Designing a minibinder against 7,8-dihydroneopterin aldolase

This site on 7,8-dihydroneopterin aldolase from Thermomonas hydrothermalis poses a mixed chemical problem. A binder has to cover exposed nonpolar side chains while accommodating a charged arginine and backbone groups that would otherwise hydrogen-bond with water. All structures and outcomes here are computed, not measured.

Target sequence: MTDVVFIEGLCLDAVIGVHAHERLAPQPLRLDIRMQFDTRRAAASDALSDALDYDAVARRLAEYVASTRFALVETLAERCAALILDEFGAERVQLRLAKPTALKSAAAVGVEIARARRSS

Starting binder, 68 residues: GEEELVRRFLEAFRRPDPENREEVQGEEYYIAYLEYRGRRLRLQWPVGEPLDEEILREAVRSLIARFR

This is the structural model for those sequences.
Amino acid sequence: MTDVVFIEGLCLDAVIGVHAHERLAPQPLRLDIRMQFDTRRAAASDALSDALDYDAVARRLAEYVASTRFALVETLAERCAALILDEFGAERVQLRLAKPTALKSAAAVGVEIARARRSS
Amino acid sequence: GEEELVRRFLEAFRRPDPENREEVQGEEYYIAYLEYRGRRLRLQWPVGEPLDEEILREAVRSLIARFR
């Protein structure tokens, strides 16, 4: 399957980072998410229940991220990808997580990962 | 501004509200809220950590940069 449902430029607040001031307050993170999901069923039925509900994905990620206090963007990205795969039925996810306030000499720093649902 | 917010958050954490606490990932934090341009700003400070004005200032600077 090559169909992708995407969320581009999702802004979430997270406490993230190793520096002391970063432990005190959330900072905006930028997520770009591509989720492999067969969209043909939803296109045929025009029913939300047949679609990958990207509003629900965004809300769930916002809720999860707000409950975390990780140091590394790698950890947070891994957990966000796992959440999408486990809870939303995507076959694969590509996730870019950017921390736009981390370096004064760069627009952003972050990670980009790709993960697939585990076969069993 | 920044200087006023830093002063007010310092005062809030010097005498923290004991009911405004949370525990996340095995760490406990005092929580403080202040108003800024119609928005409620939230900072946390680890319980037992000595208060440090420069660390707090950096966090405040980062918070208010979001409103420009």
């Amino acid at each position: 399957m090559t169909d992708v449902v995407f969320i581009e430029g999702l802004c979430l607040d997270a406490v993230i980072g190793v520096h002391a001031h970063e432990r005190l307050a959330p900072q905006p993170l930028r997520l770009d998410i591509r989720m492999q999901f067969d969209t043909r069923r939803a296109a045929a039925s025009d029913a939300l229940s047949d679609a990958l509900d990207y509003d629900a994905v965004a809300r769930r990620l916002a809720e999860y991220v707000a409950s975390t206090r990780f140091a590394l963007v790698e950890t947070l990205a891994e957990r966000c990808a796992a959440l999408i795969l486990d809870e939303f039925g995507a076959e694969r996810v590509q996730l870019r997580l950017a921390k736009p306030t981390a370096l004064k000499s760069a627009a952003a720093v972050g990670v980009e990962i790709a993960r697939a649902r585990r076969s069993s | 501004g920044e200087e006023e917010l830093v002063r007010r958050f310092l005062e809030a954490f010097r005498r923290p509200d004991p009911e405004n606490r949370e525990e996340v990932q095995g760490e406990e934090y005092y929580i403080a809220y202040l108003e800024y341009r119609g928005r409620r700003l939230r900072l946390q400070w680890p319980v037992g950590e000595p208060l440090d004005e420069e660390i707090l200032r950096e966090a405040v600077r980062s918070l208010i940069a979001r409103f420009r």

1. What happens on changing the binder's Gln44 to Ser? This third-strand residue hydrogen-bonds to the target's Arg69 and the backbone of Arg23 and Leu24, and rests against Leu24 and Arg69. Predicted affinity decreases sharply, and no reliable binding arrangement emerges. Serine probably offers too little reach and packing surface.

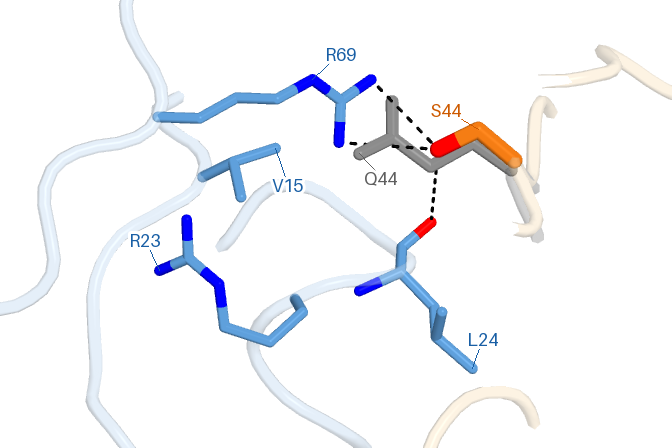
Gln44 to Ser, with the old side chain gray, the new one orange, and target Arg23, Leu24 and Arg69 blue. Each close-up shows one of several predicted models, with close polar atoms joined by dashes; a bond that most other predictions lack is treated as absent in the text.

2. How does Arg66 to Asn fare? In the binder's second helix, the arginine forms a salt bridge with target Asp13 and touches Pro28. The variant outperforms the start in silico and becomes the running best. Asparagine keeps only the Pro28 contact, suggesting that the bridge was not worth immobilizing a long, flexible side chain.

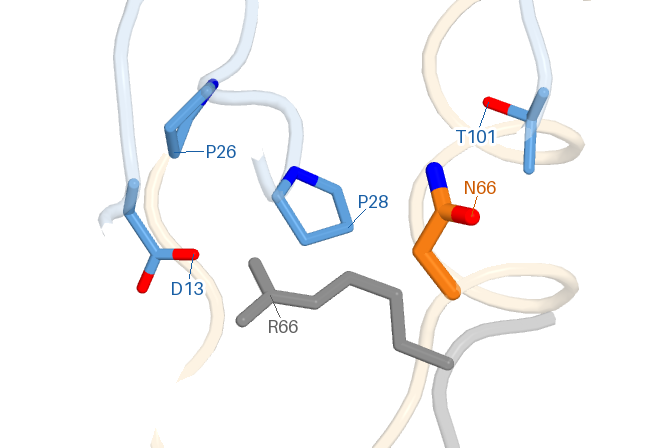
Arg66 to Asn, with target Asp13 and Pro28.

3. What comes of pairing Ile55 to Leu with Ile64 to Leu? Both lie in the second helix, where Ile55 meets target Ala20, His21 and Leu24, while Ile64 has no lasting target contact. Predicted affinity increases, and both are kept. Leu55 has the same partners and Leu64 still has none, while binder Leu43 loses target Leu24 and binder Ala59 loses target His21. Leucine may suit the helix better, but neither substitution can be credited separately.

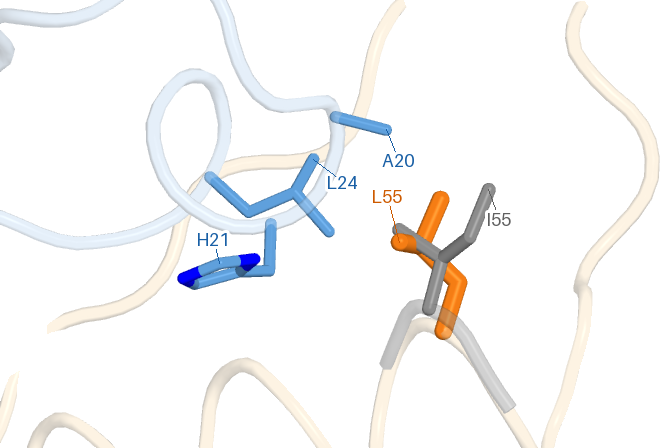
Ile55 to Leu, with target Ala20, His21 and Leu24.

4. What does Leu55 to Val do where the leucine covers target Ala20, His21 and Leu24? It is predicted to impair binding severely. Valine reaches the same residues, and binder Leu43 regains target Leu24, so the contacts alone do not explain the loss. A shorter, beta-branched side chain may fit more loosely and favor the helix less.

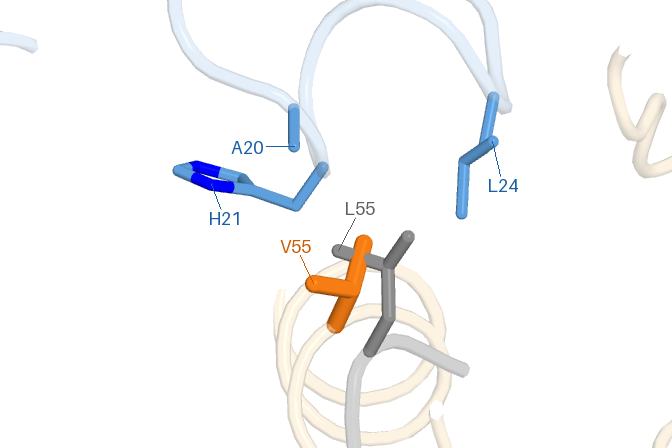
Leu55 to Val, with target Ala20, His21 and Leu24.

5. What about Val24 to Leu with Gln25 to Leu? The binder's first-strand Val24 leans on target Arg69, while its loop residue Gln25 touches Arg69 and Phe70 and hydrogen-bonds to the Arg69 backbone. The pair greatly underperforms the running best in silico and cannot be placed dependably on the target. Leucine's side chain cannot make that hydrogen bond, though added bulk at binder position 24 could also matter.

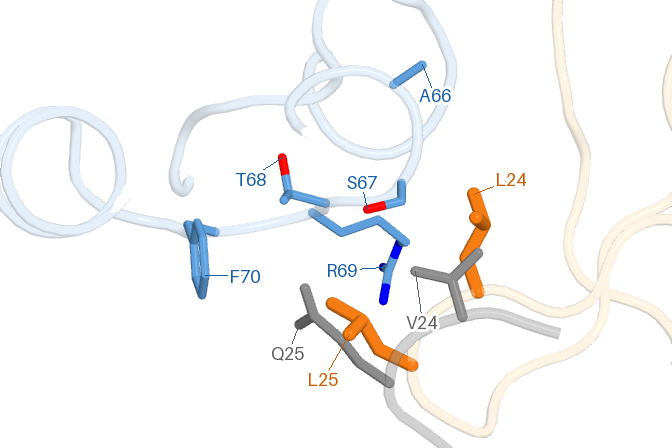
Val24 to Leu and Gln25 to Leu, with target Thr68, Arg69 and Phe70.

6. What follows from changing the binder's Glu22 to Gly? This first-strand glutamate forms a salt bridge with target Arg69. Predicted affinity decreases steeply. Glycine makes no lasting contact, and binder Gln25 loses its hold on Arg69, although binder Glu27 now pairs with that arginine. The original bridge may position Arg69 for its other partners.

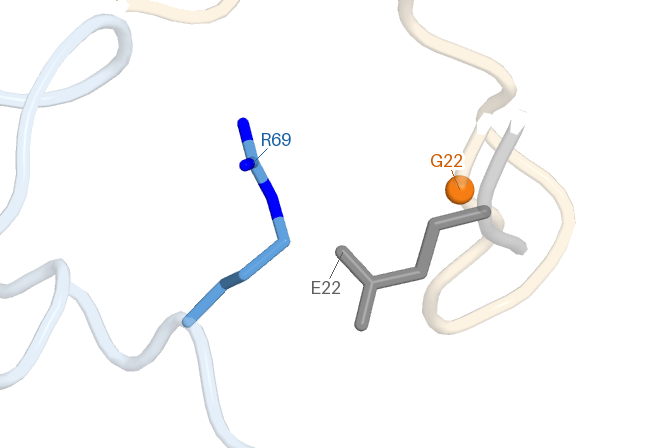
Glu22 to Gly, with target Arg69.

7. How does Leu55 to Phe play out against the leucine's partners, target Ala20, His21 and Leu24? It underperforms by a wide margin in silico, yielding no trustworthy complex. The rigid ring is probably too large for this spot.

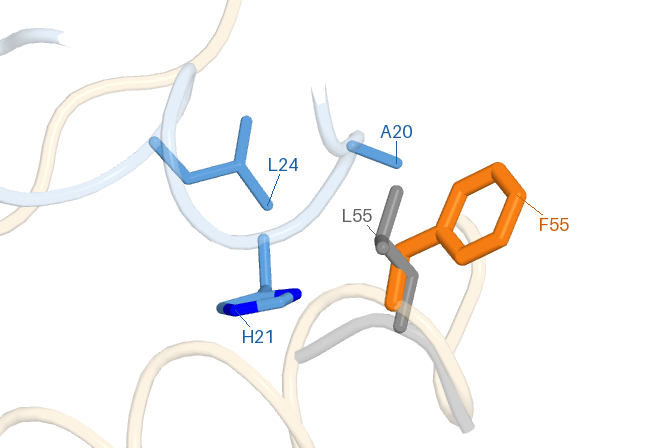
Leu55 to Phe, with target Ala20, His21 and Leu24.

8. What do Arg21 to Met and Ser62 to Met do together? The binder's first-strand Arg21 has no persistent target contact, and its second-helix Ser62 only grazes target His21 and Gln27. The pair is predicted to improve binding and joins the running best. Met21 stays off the interface, while Met62 lies across target His21, Glu22, Ala25 and Gln27. That added packing is a plausible cause, though the trial does not isolate it.

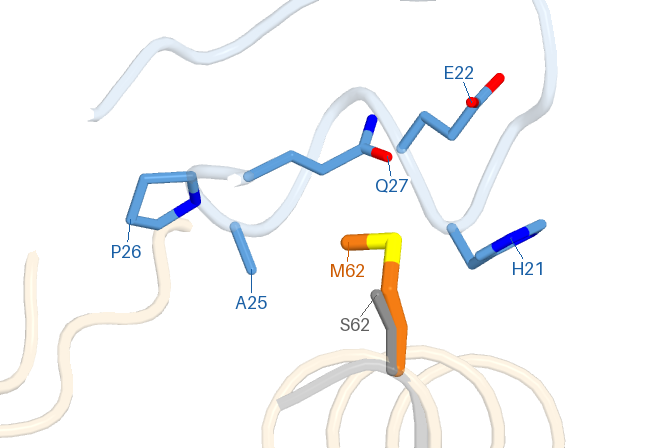
Ser62 to Met, with target His21, Glu22, Ala25 and Gln27.

9. What is the effect of Leu55 to Trp with Glu58 to Ile? Both helix residues touch target His21, and Leu55 also meets Ala20 and Leu24. Predicted affinity decreases greatly, and the binder's placement becomes uncertain. Crowding by tryptophan would echo the phenylalanine result, but isoleucine may contribute.

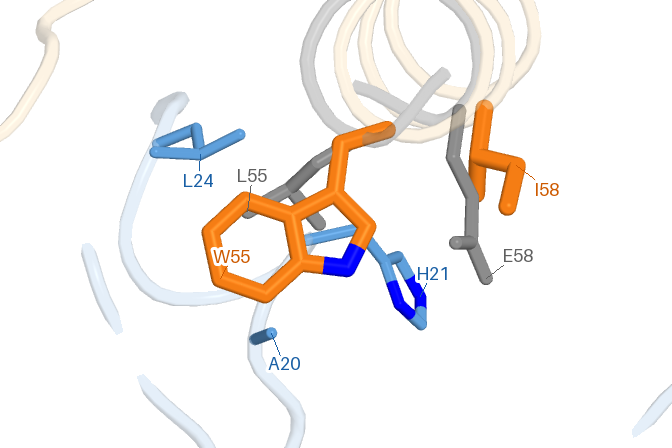
Leu55 to Trp and Glu58 to Ile, with target Ala20, His21 and Leu24.

10. How does Gln44 to Val compare with the running best? The glutamine hydrogen-bonds to target Arg23, Leu24 and Arg69 and sits against Leu24. The variant underperforms in silico. Valine retains the backbone bond and packing with Leu24 but loses the bonds to Arg23 and Arg69, which probably explains the cost. Its nonpolar, strand-favoring shape may be why it fares better than serine.

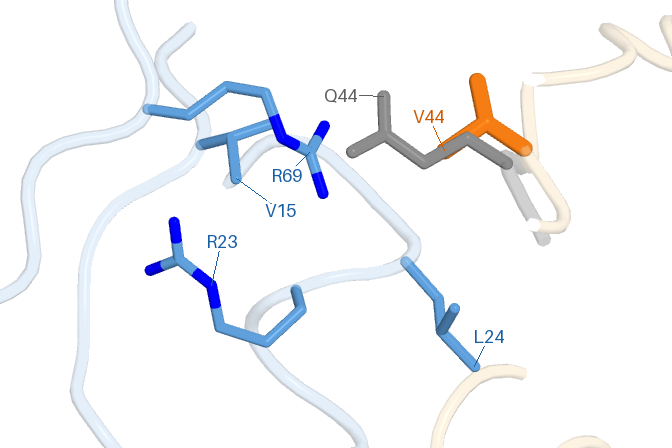
Gln44 to Val, with target Arg23, Leu24 and Arg69.

11. What results from Arg42 to Lys with Leu43 to Met? On the binder's third strand, Arg42 sits near the similarly charged target Arg69, and Leu43 touches target Leu24 and Ala25. Predicted affinity increases, and both carry forward. Lys42 remains near Arg69 but adds contact with target Pro26, Met43 keeps Leu24, and binder Val24 gains target Thr68. Since the like charges persist, better packing seems the likelier reason.

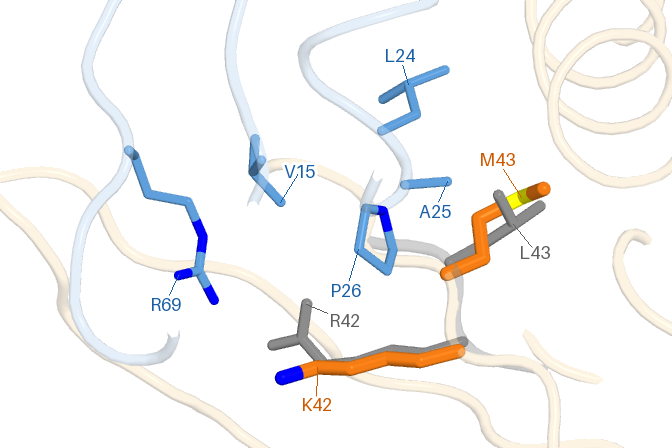
Arg42 to Lys and Leu43 to Met, with target Leu24, Ala25, Pro26 and Arg69.

12. What if Glu22 to Gly accompanies Leu63 to Gln? The glutamate pairs with target Arg69, and the second-helix leucine touches target Ala25. The combination is predicted to impair binding heavily. Gln63 still meets Ala25, but the salt bridge and binder Gln25's contacts with Arg69 disappear. As trial 6 suggests, glycine alone could account for this.

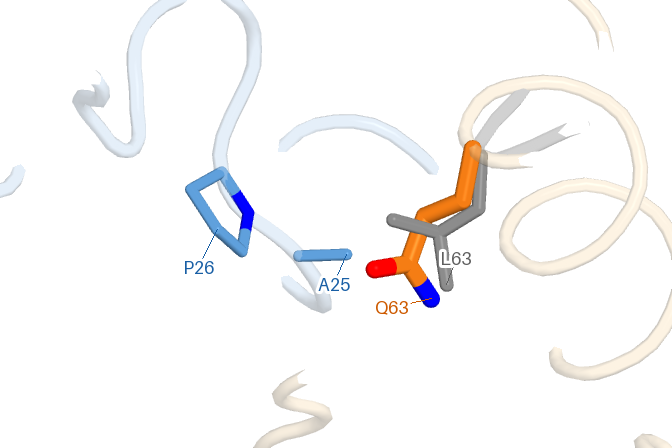
Leu63 to Gln, with target Ala25 and Pro26.

13. How do Glu22 to Gly and Gln44 to Val combine? Both original residues engage target Arg69, and Gln44 also bonds to the backbone of Arg23 and Leu24. Predicted affinity decreases. Gly22 has no steady partner and Val44 holds only target Leu24, so lost polar bonds are the likely cause. The contacts do not clearly explain why the drop is milder than in trial 6.

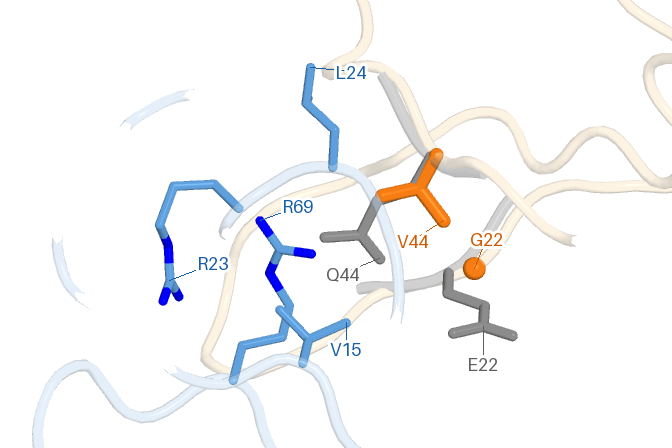
Gln44 to Val and Glu22 to Gly, with target Arg23, Leu24 and Arg69.

14. What happens with Glu22 to Gly and Phe67 to Leu? The glutamate bridges to target Arg69, while Phe67, in a binder loop, has no regular target partner. This design underperforms the running best in silico. Neither new residue holds the target, and binder Gln25 lets go of Arg69 and Phe70, again hinting that the bridge supports nearby contacts.

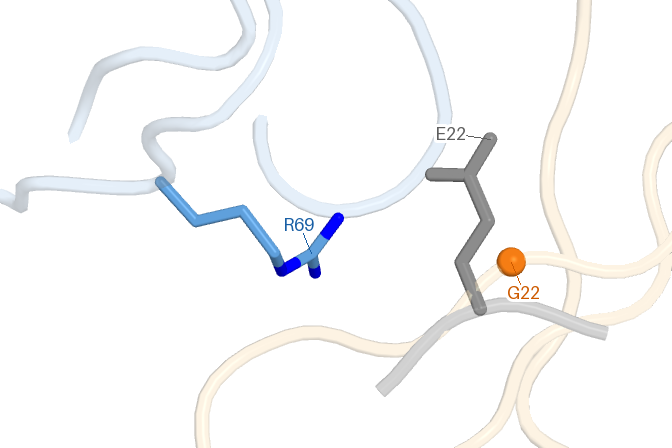
Glu22 to Gly, with target Arg69.

15. Where does Gln44 to Val with Leu63 to Gln lead? Gln44 engages target Arg23, Leu24 and Arg69, and Leu63 meets target Ala25. The pair is predicted to impair binding. Val44 keeps only Leu24, Gln63 keeps Ala25, and binder Gln25 loses target Arg69 and Phe70. Binder Tyr29 gains a hydrogen bond and packing with Arg69, apparently too little to compensate.

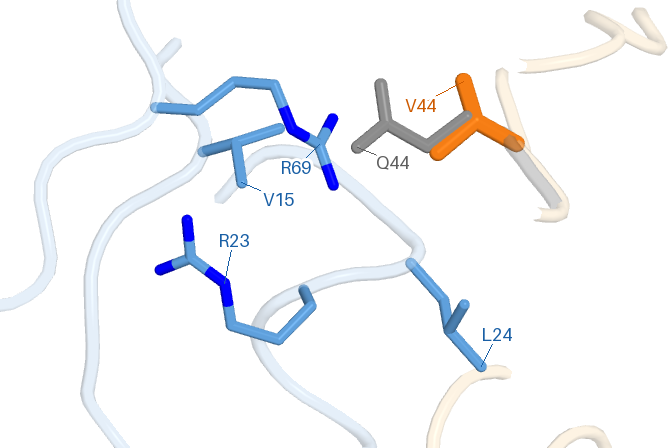
Gln44 to Val, with target Arg23, Leu24 and Arg69.

16. What do Glu22 to Gly and Glu58 to Gln bring? These binder glutamates contact target Arg69 and His21, respectively. Predicted affinity decreases. Gln58 still touches His21, but the salt bridge goes, binder Gln25 loses Arg69, and binder Val24 loses target Thr68. Disruption around Arg69 probably outweighs its new contact with binder Tyr29.

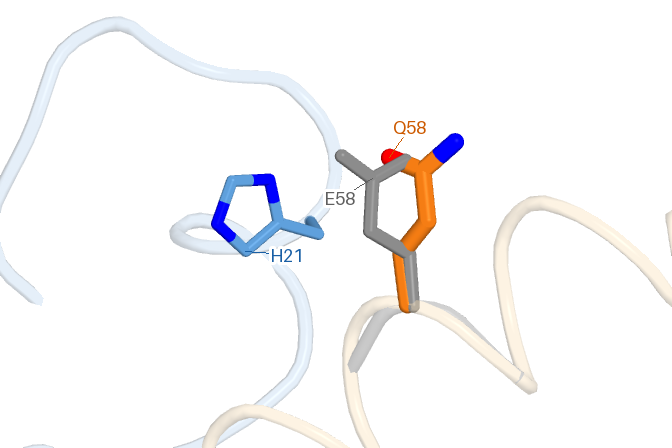
Glu58 to Gln, with target His21.

The overall best design comes from trial 11 and far outperforms the start in silico, with a confidently modelled interface. It carries Arg21 to Met, Arg42 to Lys, Leu43 to Met, Ile55 to Leu, Ser62 to Met, Ile64 to Leu and Arg66 to Asn.

Final sequence: GEEELVRRFLEAFRRPDPENMEEVQGEEYYIAYLEYRGRRLKMQWPVGEPLDEELLREAVRMLLANFR

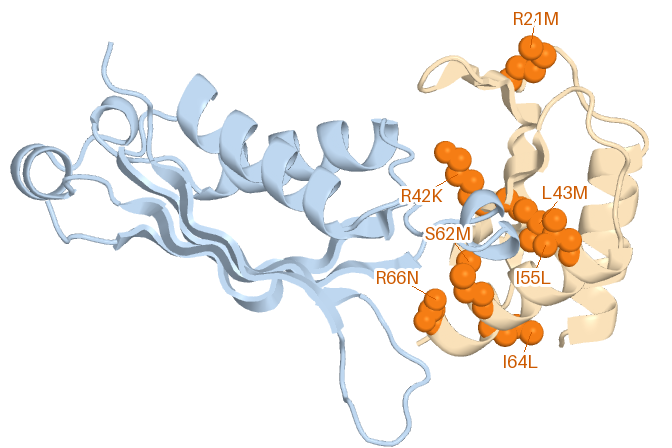
The final complex, with the target pale blue, the binder pale orange and the substituted side chains as orange spheres.

Around target Arg69, the predictions favor a polar network from the binder: an acid at position 22, and glutamines at 44 and probably 25 that reach the target backbone. Over the target stretch from Ala20 to Pro28, they favor well-fitted nonpolar side chains, especially leucine at binder position 55, with asparagine preferred to arginine at 66. Methionines at 43 and 62 and lysine at 42 also appear suitable, though each arrives with a second substitution. The predictions argue against glycine at 22, serine or valine at 44, paired leucines at 24 and 25, and valine or an aromatic ring at 55.